# An antibody Fv against a Burkholderiaceae RNA-binding protein

The site on this RNA-binding protein posed a problem of mixed chemistry. Its strands and loops set aliphatic side chains among arginines and acids, so a binder had to cover nonpolar surface while leaving charged groups with partners or water.

Target sequence: MAELLLINVEEHARDDEVGAFLTRYGFPLFDSIERVPAGIGDPIALLRFSTLSSVALYTLRARIDHMSWRGRSIRAHILPDRKV

Starting Fv: VH: EVQLVESGGGLVQPGGSLRLSCAASGFSFIGSLINWVRQAPGKGLEWVGEILVLVKSSTTHYAESVKGRFTISRDDSKNSLYLQMNSLKTEDTAVYYCARLDYAWLLKYLGQSPADPWGQGTTVTVSS VL: DIVMTQTPLSLSVTPGQPASISCKSSQSLLDGNGEELLNWVLQKPGQSPQRLIYEASNRLSGVPDRFSGSGSGTDFTLKISRVEAEDVGVYYCMQQLNVYTFGQGTKLEIK

A model of the two together, with the target as the first chain:
Amino acid sequence: MAELLLINVEEHARDDEVGAFLTRYGFPLFDSIERVPAGIGDPIALLRFSTLSSVALYTLRARIDHMSWRGRSIRAHILPDRKV
Amino acid sequence: EVQLVESGGGLVQPGGSLRLSCAASGFSFIGSLINWVRQAPGKGLEWVGEILVLVKSSTTHYAESVKGRFTISRDDSKNSLYLQMNSLKTEDTAVYYCARLDYAWLLKYLGQSPADPWGQGTTVTVSS
Amino acid sequence: DIVMTQTPLSLSVTPGQPASISCKSSQSLLDGNGEELLNWVLQKPGQSPQRLIYEASNRLSGVPDRFSGSGSGTDFTLKISRVEAEDVGVYYCMQQLNVYTFGQGTKLEIK
């Protein structure tokens, strides 16, 4: 299970719209998404992909990191693998 | 302003259970990566586990030494996290801290407080 | 799994003099995002720990600029350019790449 954290995703974008955006840039459909609205910091989304290795996800991350989407500059980070 | 306060430590026999609390003030746990870290008497720091708190769910991870025995949970109504410790062993004797130890890049992008809040610690003694 | 080894384990320094602490990891701490996931933590006597440095070289807010971190891969260093009495305590390196593990600690004392 690979985990992608998107920072500064436009808060009113629906989850299916986020998925469509990502598939346009080569991502598979996410298995799950969880949103945290803006508070002191930027809004975040955590996405999980069962069909990607972490290595593959890093390649795809580079395509969308710093991209402007819906008027927001998105940052993308891959959570480090926590399995010991 | 931003504070974490642990509570619930005490004396317990081996094989027993104990629940520690970590209460936040000045910030919400939602969107935070919170860690439990312990320190045995006269020893160094040891990571116990983490929770990333999301709106509907949480992602948790544990040190191998406590996996299957310890569980981190949340109580949003009290802005609190719990560390449920089961099947306690004498080697679990320590001061337990909760701390916001986000990934370094989260600190940059999420506008988190510049200081990492750590609680003052709560002491757990596992002894017969 | 990632073992963190600190040297020295104890350091006695005259006020105003520099101090240097080494931390070596059993594997590279460079993640796939290009970040060095190495932190420095200080525990002053009788106090809770506090993080000083993240991503090997970045000071947290409120940390004096006499503290500096450097290094990459497996070799990291914390330097204090001029040690002050308030700097006494135990310094730990901590990796965040795969679980979290701490070094053994380096006790800094004033002589």

All structures and binding outcomes here were predicted by computation, not measured. The prefixes H: and L: mark the binder's heavy and light chains, each numbered sequentially, and unprefixed residues belong to the target. Each design was compared with the template, the best design up to that point.

## H:Leu54→Thr + H:Tyr103→Gln

Predicted affinity for this pair of changes was compromised. In the template, H:Leu54 of CDR-H2 lay against Glu34, while H:Tyr103 of CDR-H3 covered Pro80 and Arg82 and hydrogen-bonded to the latter. The design could not be placed reliably on the target. Lost nonpolar surface was a plausible cause, at either position.

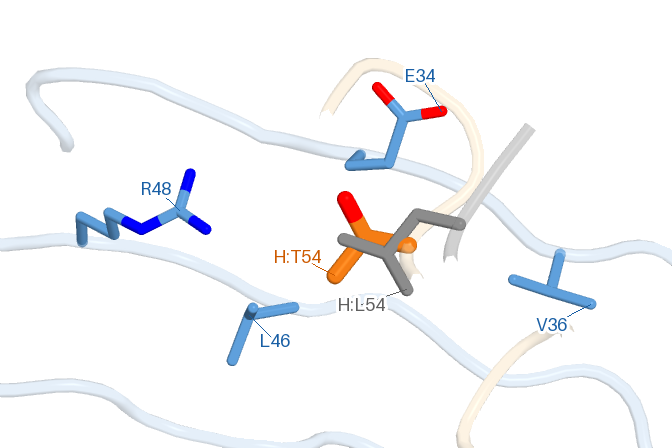
H:Leu54→Thr overlaid on the template's pose near Glu34 and Leu46, with the old side chain gray, the new one orange and target residues blue. These views use one predicted model apiece and draw its polar contacts as dashes; only those that persist from model to model count as bonds in the text.

## H:Ser57→Gly + L:Asn33→Gly

These two glycines were computed to be unfavorable. H:Ser57 had only grazed Glu34, but L:Asn33 of CDR-L1 had rested on His77 and hydrogen-bonded to the Ile78 backbone. No dependable pose remained, perhaps because that amide was gone or because the loops became more flexible.

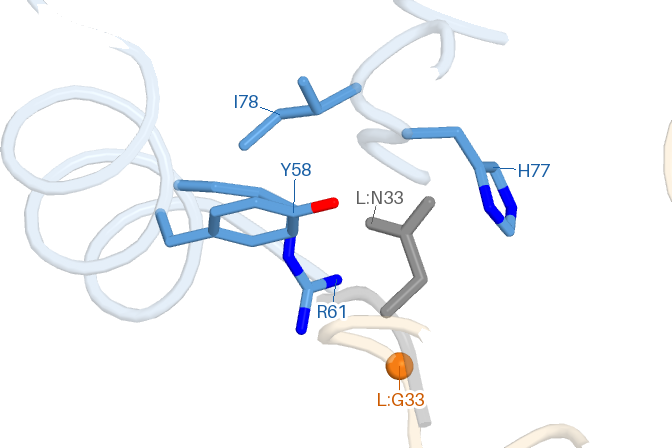
L:Asn33→Gly beside His77 and Ile78.

## H:Leu54→Asn + L:Tyr100→Gln

In this design, interaction was expected to be disfavored. Polar amides replaced the leucine against Glu34 and the CDR-L3 ring against Arg82, and the binding geometry became uncertain. Amides are costly to remove from water, which may have mattered at either site.

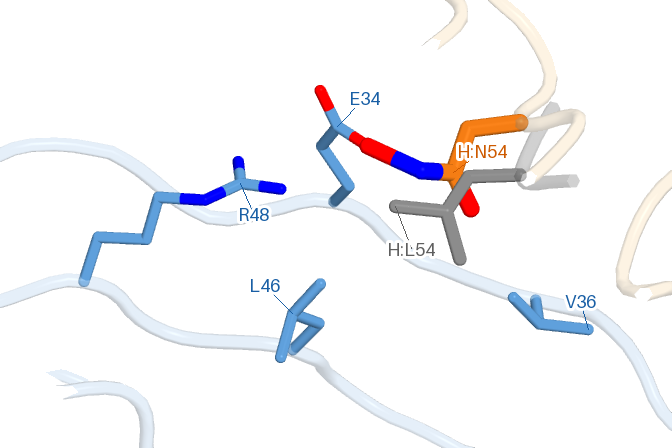
H:Leu54→Asn among Glu34, Val36 and Leu46.

## H:Leu54→Met + H:Lys56→Arg

Modelled affinity for these CDR-H2 changes was essentially unaltered, and the template stayed. Methionine kept the Glu34 contact and reached Val36 and Leu46, suggesting that another flexible nonpolar chain could serve. H:Arg56 retained lysine's backbone hydrogen bond to Glu34, a bond that needs no particular side chain.

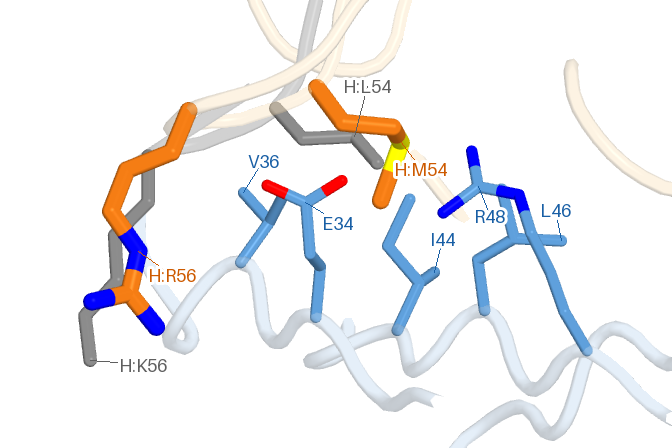
H:Leu54→Met + H:Lys56→Arg near Glu34, Val36 and Leu46.

## H:Val55→Tyr

Tyrosine at H:55 had no appreciable predicted effect and was not kept. Valine's backbone hydrogen bond to Glu34 gave way to glancing contacts with Arg35 and Pro37. The larger ring apparently found little to settle against.

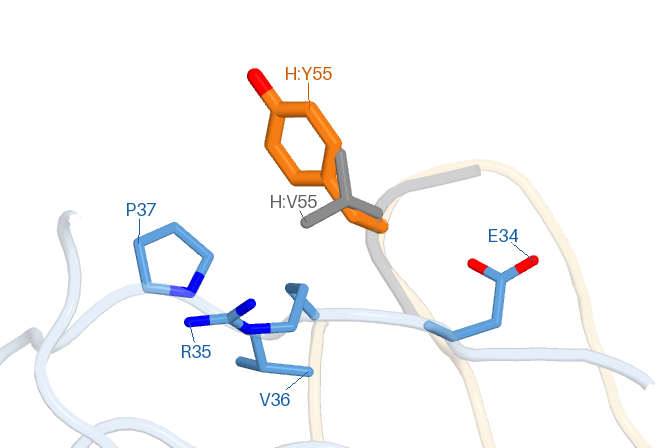
H:Val55→Tyr beside Glu34, Arg35 and Pro37.

## H:Leu54→Glu

With glutamate at H:54, predicted binding was disfavored, and no convincing complex emerged. The change put a carboxylate where leucine had touched Glu34, so charge repulsion and the cost of burial were likely causes. Here the sensitivity of this position showed without any accompanying change.

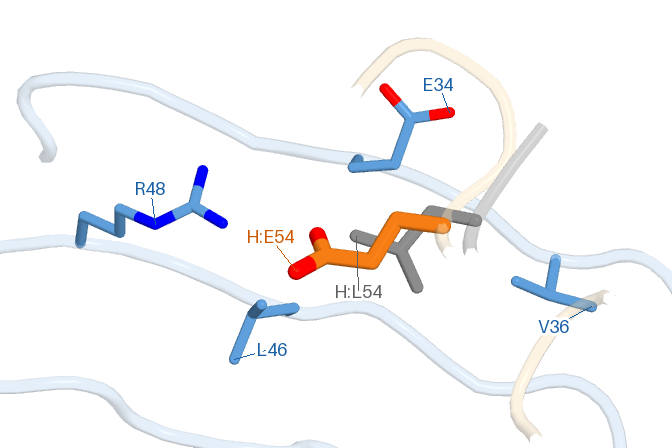
H:Leu54→Glu overlaid on the template's pose near Glu34, Val36 and Leu46.

## L:Tyr100→Arg

Computed affinity for arginine at L:100 was compromised. Tyrosine had lain against Arg82, whereas the new design had no well-defined placement. Bringing a second positive charge toward that arginine probably worked against association.

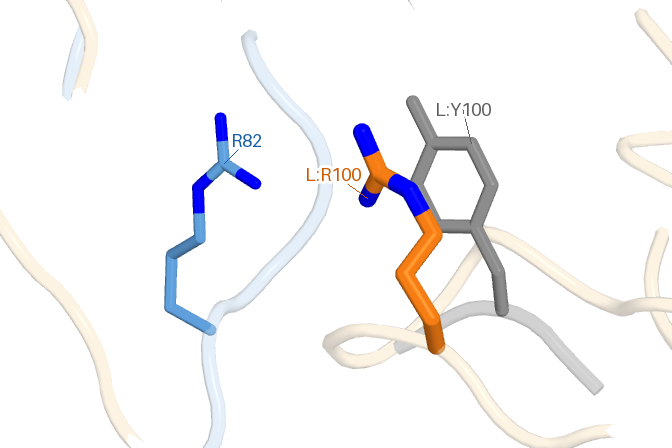
L:Tyr100→Arg next to Arg82.

## H:Val55→Pro + L:Gly32→Tyr

This combination was predicted to be favorable and became the template. Proline exchanged valine's backbone bond to Glu34 for packing against Arg35 and Val36. In CDR-L1, where glycine had hardly reached Tyr58, tyrosine spread across the helical residues Ser54, Val55 and Tyr58. Both changes added packing, so neither could take sole credit.

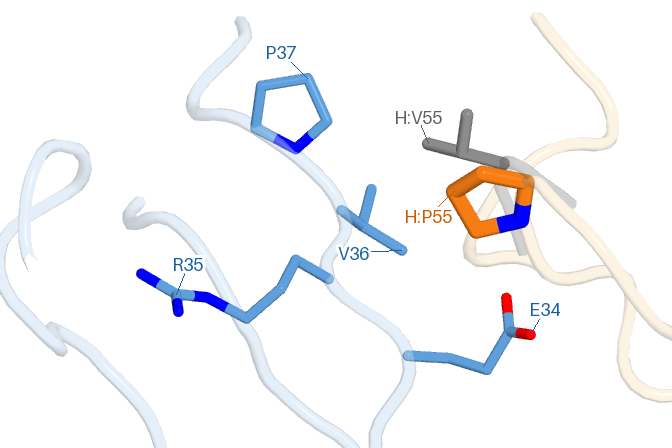
H:Val55→Pro alongside Glu34, Arg35 and Val36.

## H:Leu33→Phe + H:Leu110→Phe

With these two phenylalanines, modelled interaction was about the same, and neither was kept. H:Phe33 in CDR-H1 brushed Leu79, where leucine had made no lasting contact. H:Phe110 in CDR-H3 still met Ile44 but lost the main-chain bond with Gly41. Elsewhere, H:Pro55 gained contact with Glu34 and L:Gln96 lost a backbone bond to Arg82, so gains and losses may have cancelled.

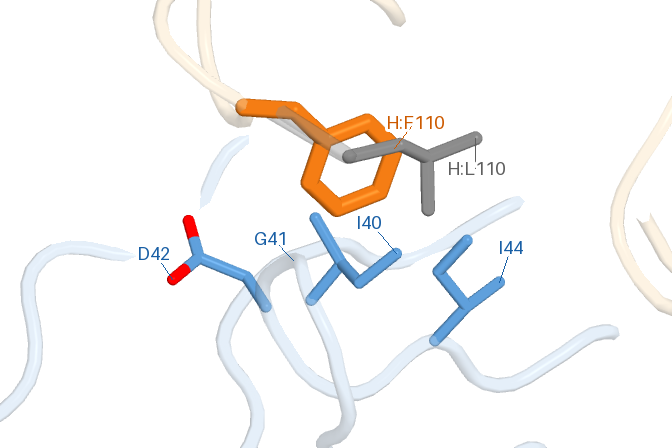
H:Leu110→Phe near Gly41 and Ile44, with the old binder overlaid on the new pose.

## H:Glu50→Asp + H:Leu110→Ile

Predicted affinity for this conservative pair was practically unaltered, leaving the template in place. The shorter acid in CDR-H2 kept the salt bridge to Arg82 without glutamate's packing, and isoleucine preserved both the Gly41 bond and the Ile44 contact. Arg82 gained a hydrogen bond with framework residue H:His61 and lost one with L:Gln96.

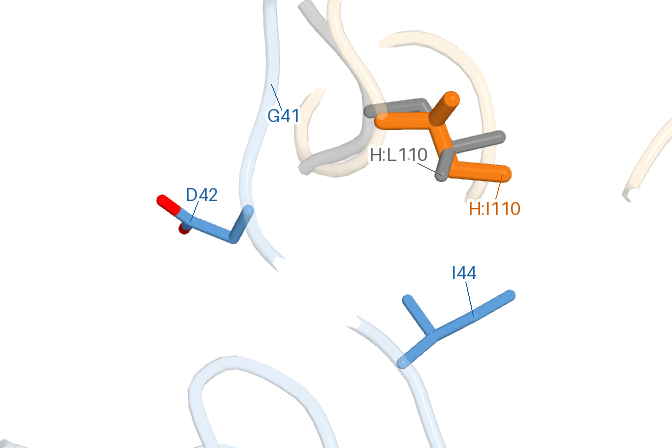
H:Leu110→Ile beside Gly41 and Ile44.

## H:Thr59→Leu

Leucine at H:59 had little computed effect and was not retained. This CDR-H2 position traded a hydrogen bond to Arg48 for packing against it. Arginine offers both a polar tip and a hydrocarbon stem, and the two kinds of contact seemed comparable.

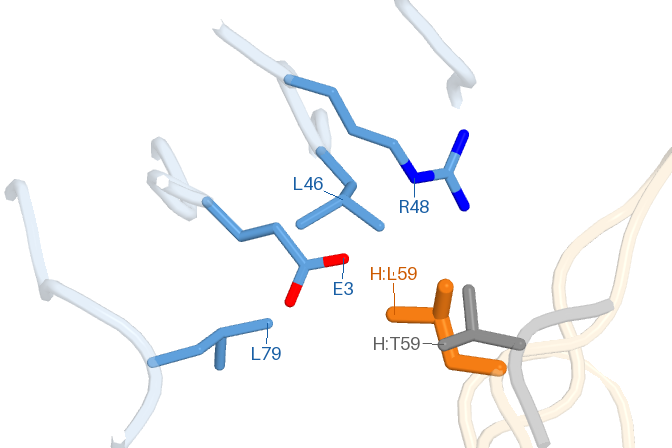
H:Thr59→Leu near Leu46 and Arg48.

## H:Pro55→Asp + L:Asn33→Gly

Under these changes, interaction was predicted to be disfavored, with no trustworthy pose. Proline had fitted against Arg35 and Val36, and asparagine had engaged His77 and Ile78. Glycine at L:33 had again accompanied a setback, although an acid near Glu34 could also have explained this one.

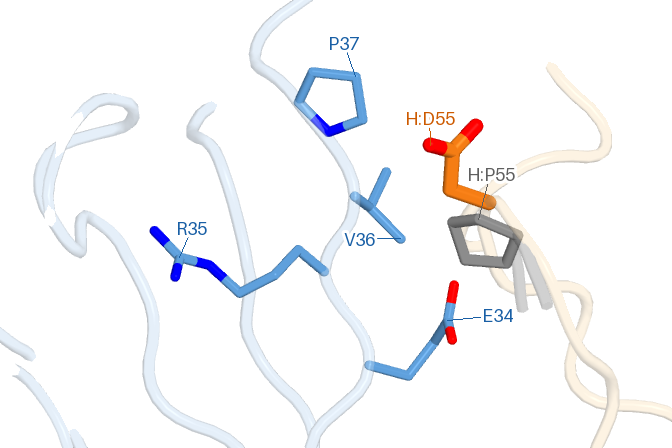
H:Pro55→Asp near Glu34, Arg35 and Val36.

## L:Tyr32→Phe + L:Tyr100→Leu

Expected affinity for this pair was largely unaltered, and the template stood. Phenylalanine covered Ser54, Val55 and Tyr58 as tyrosine had, implying that the hydroxyl was dispensable. L:Leu100 let go of Arg82, as did the L:Gln96 backbone. That tolerance suggested that arginine at L:100 had suffered from its charge more than from the missing ring.

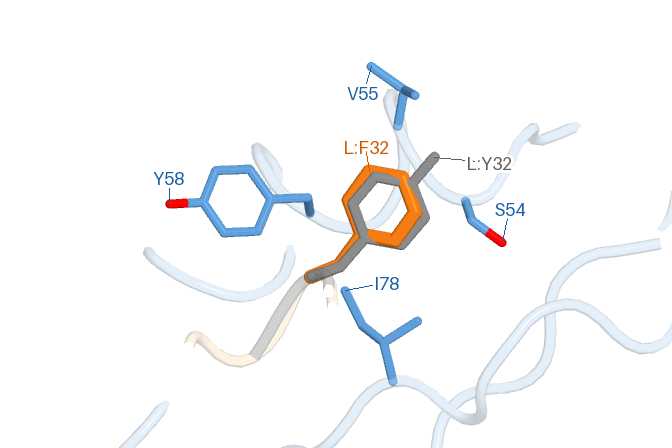
L:Tyr32→Phe against Ser54, Val55 and Tyr58.

## L:Val99→Leu

Leucine at L:99 was computed to be favorable and was carried forward. This CDR-L3 valine had touched Val84 and made a backbone hydrogen bond to Arg82, whereas leucine packed against Arg82 itself. L:Tyr32 also reached Ile78, while L:Gln96 lost its Arg82 bond. Better packing apparently outweighed the lost hydrogen bonds.

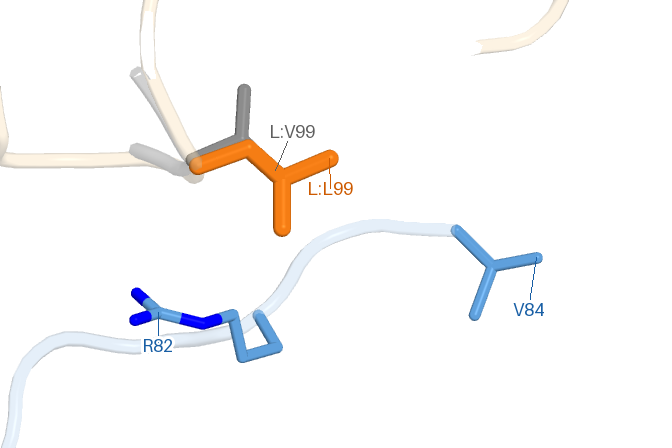
L:Val99→Leu near Arg82 and Val84.

## H:Leu54→Tyr + L:Asn98→Trp

With these two aromatics, modelled interaction was disfavored. Tyrosine kept Leu46 and reached Leu5 and Val36, but left Glu34. Tryptophan in CDR-L3 replaced a hydrogen bond to the Lys83 backbone with packing from Asp81 to Val84. New hydrogen bonds also joined H:Ser57 to Arg48 and L:Asn33 to Arg61, so the contacts did not readily explain the decline.

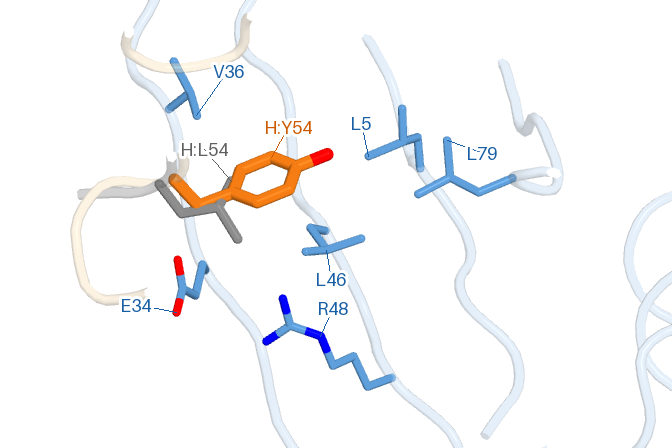
H:Leu54→Tyr among Leu5, Glu34, Val36 and Leu46.

## H:Leu33→Phe + L:Gly34→Asp

Predicted affinity for this pair improved, and both changes entered the template. H:Leu33 had merely skimmed Arg82, but phenylalanine settled on the nonpolar Leu79. The CDR-L1 aspartate lightly touched Tyr58, where glycine had lacked a steady partner, and L:Asn33 gained a hydrogen bond to Arg61. Since H:Phe33 had earlier appeared in a neutral design, any benefit from it may have depended on context.

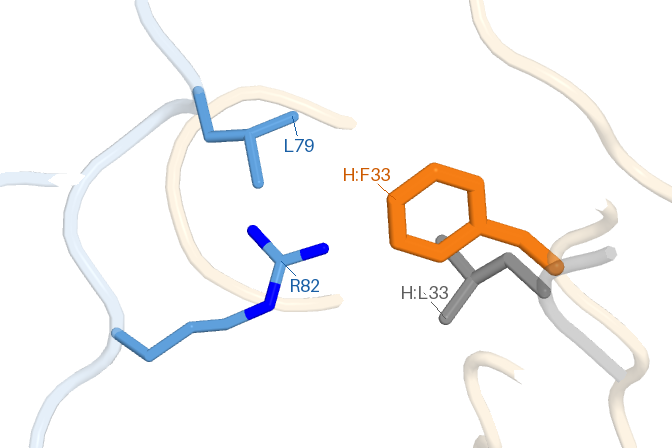
H:Leu33→Phe near Leu79 and Arg82.

## H:Trp105→Ala + H:Leu110→Thr

These CDR-H3 changes were favorable in the prediction and were kept. Alanine retained His77 but surrendered tryptophan's contacts with Leu5 and Leu79. Threonine restored the main-chain bond with Gly41, which leucine had by then lost. H:Leu106 gained Ile44, while H:Pro55 and H:Ser57 lost contacts with Glu34. Smaller side chains may have let the loop seat better.

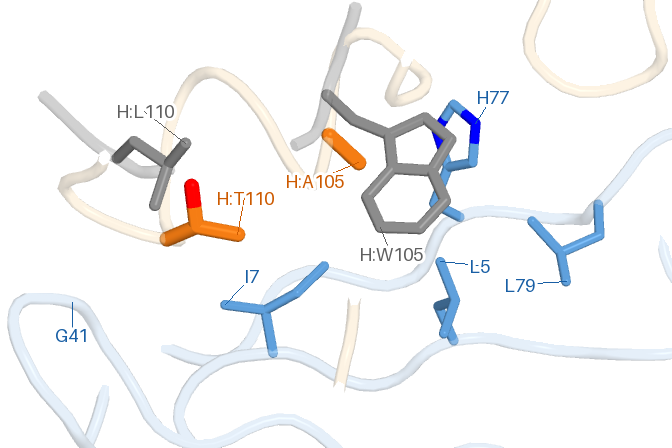
H:Trp105→Ala + H:Leu110→Thr near Leu5, Gly41, His77 and Leu79.

## H:Ala104→Gly + L:Asn98→Asp

In this design, computed interaction was favored, and both changes were retained. Neither new residue held a steady contact; the CDR-H3 alanine had made none either, and asparagine had only grazed Asp81 and Lys83. Elsewhere, H:Leu54 packed against Leu46, L:Leu99 met Arg82, and H:Ser57 regained its backbone bond to Glu34. The benefit was presumably indirect.

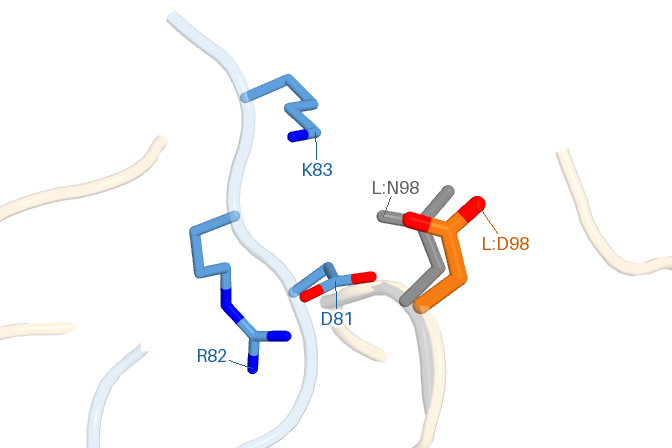
L:Asn98→Asp near Asp81, Arg82 and Lys83.

## The resulting Fv

This last design was the best overall, with predicted binding far better than at the start. Its heavy chain carried H:Leu33→Phe + H:Val55→Pro + H:Ala104→Gly + H:Trp105→Ala + H:Leu110→Thr, and its light chain L:Gly32→Tyr + L:Gly34→Asp + L:Asn98→Asp + L:Val99→Leu.

Final sequence: VH: EVQLVESGGGLVQPGGSLRLSCAASGFSFIGSFINWVRQAPGKGLEWVGEILVLPKSSTTHYAESVKGRFTISRDDSKNSLYLQMNSLKTEDTAVYYCARLDYGALLKYTGQSPADPWGQGTTVTVSS VL: DIVMTQTPLSLSVTPGQPASISCKSSQSLLDYNDEELLNWVLQKPGQSPQRLIYEASNRLSGVPDRFSGSGSGTDFTLKISRVEAEDVGVYYCMQQLDLYTFGQGTKLEIK

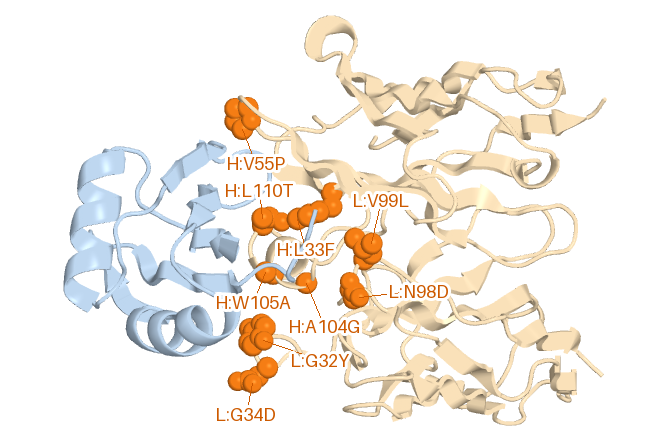
The final complex, with the target pale blue, the binder pale orange and the changed side chains as orange spheres.

## What the predictions favored

The predictions favored moderate nonpolar side chains over the target's strands: leucine or methionine at H:54, with H:Pro55 on Val36 and H:Leu106 on Leu5 and Ile44. Aromatic rings suited L:32 against the helix and H:33 against Leu79, and smaller residues suited H:105 and H:110, although each of those changes arrived with a partner.

In the best model, Arg82 was held by a salt bridge from H:50, where either acid served, a hydrogen bond from H:Tyr103, and packing from L:Leu99, the only change that improved predicted binding in isolation. The amide-bearing L:Asn33 linked Arg61, His77 and the Ile78 backbone, while H:Tyr109 engaged Ile7 and Arg75.

The changes most clearly to avoid put like charges together: an acid at H:54 beside Glu34, or arginine at L:100 beside Arg82. Paired changes also cautioned against small polar residues at H:54, glycine at L:33, and bulky aromatics at H:54 and L:98 together, where broader contact came with weaker predicted binding.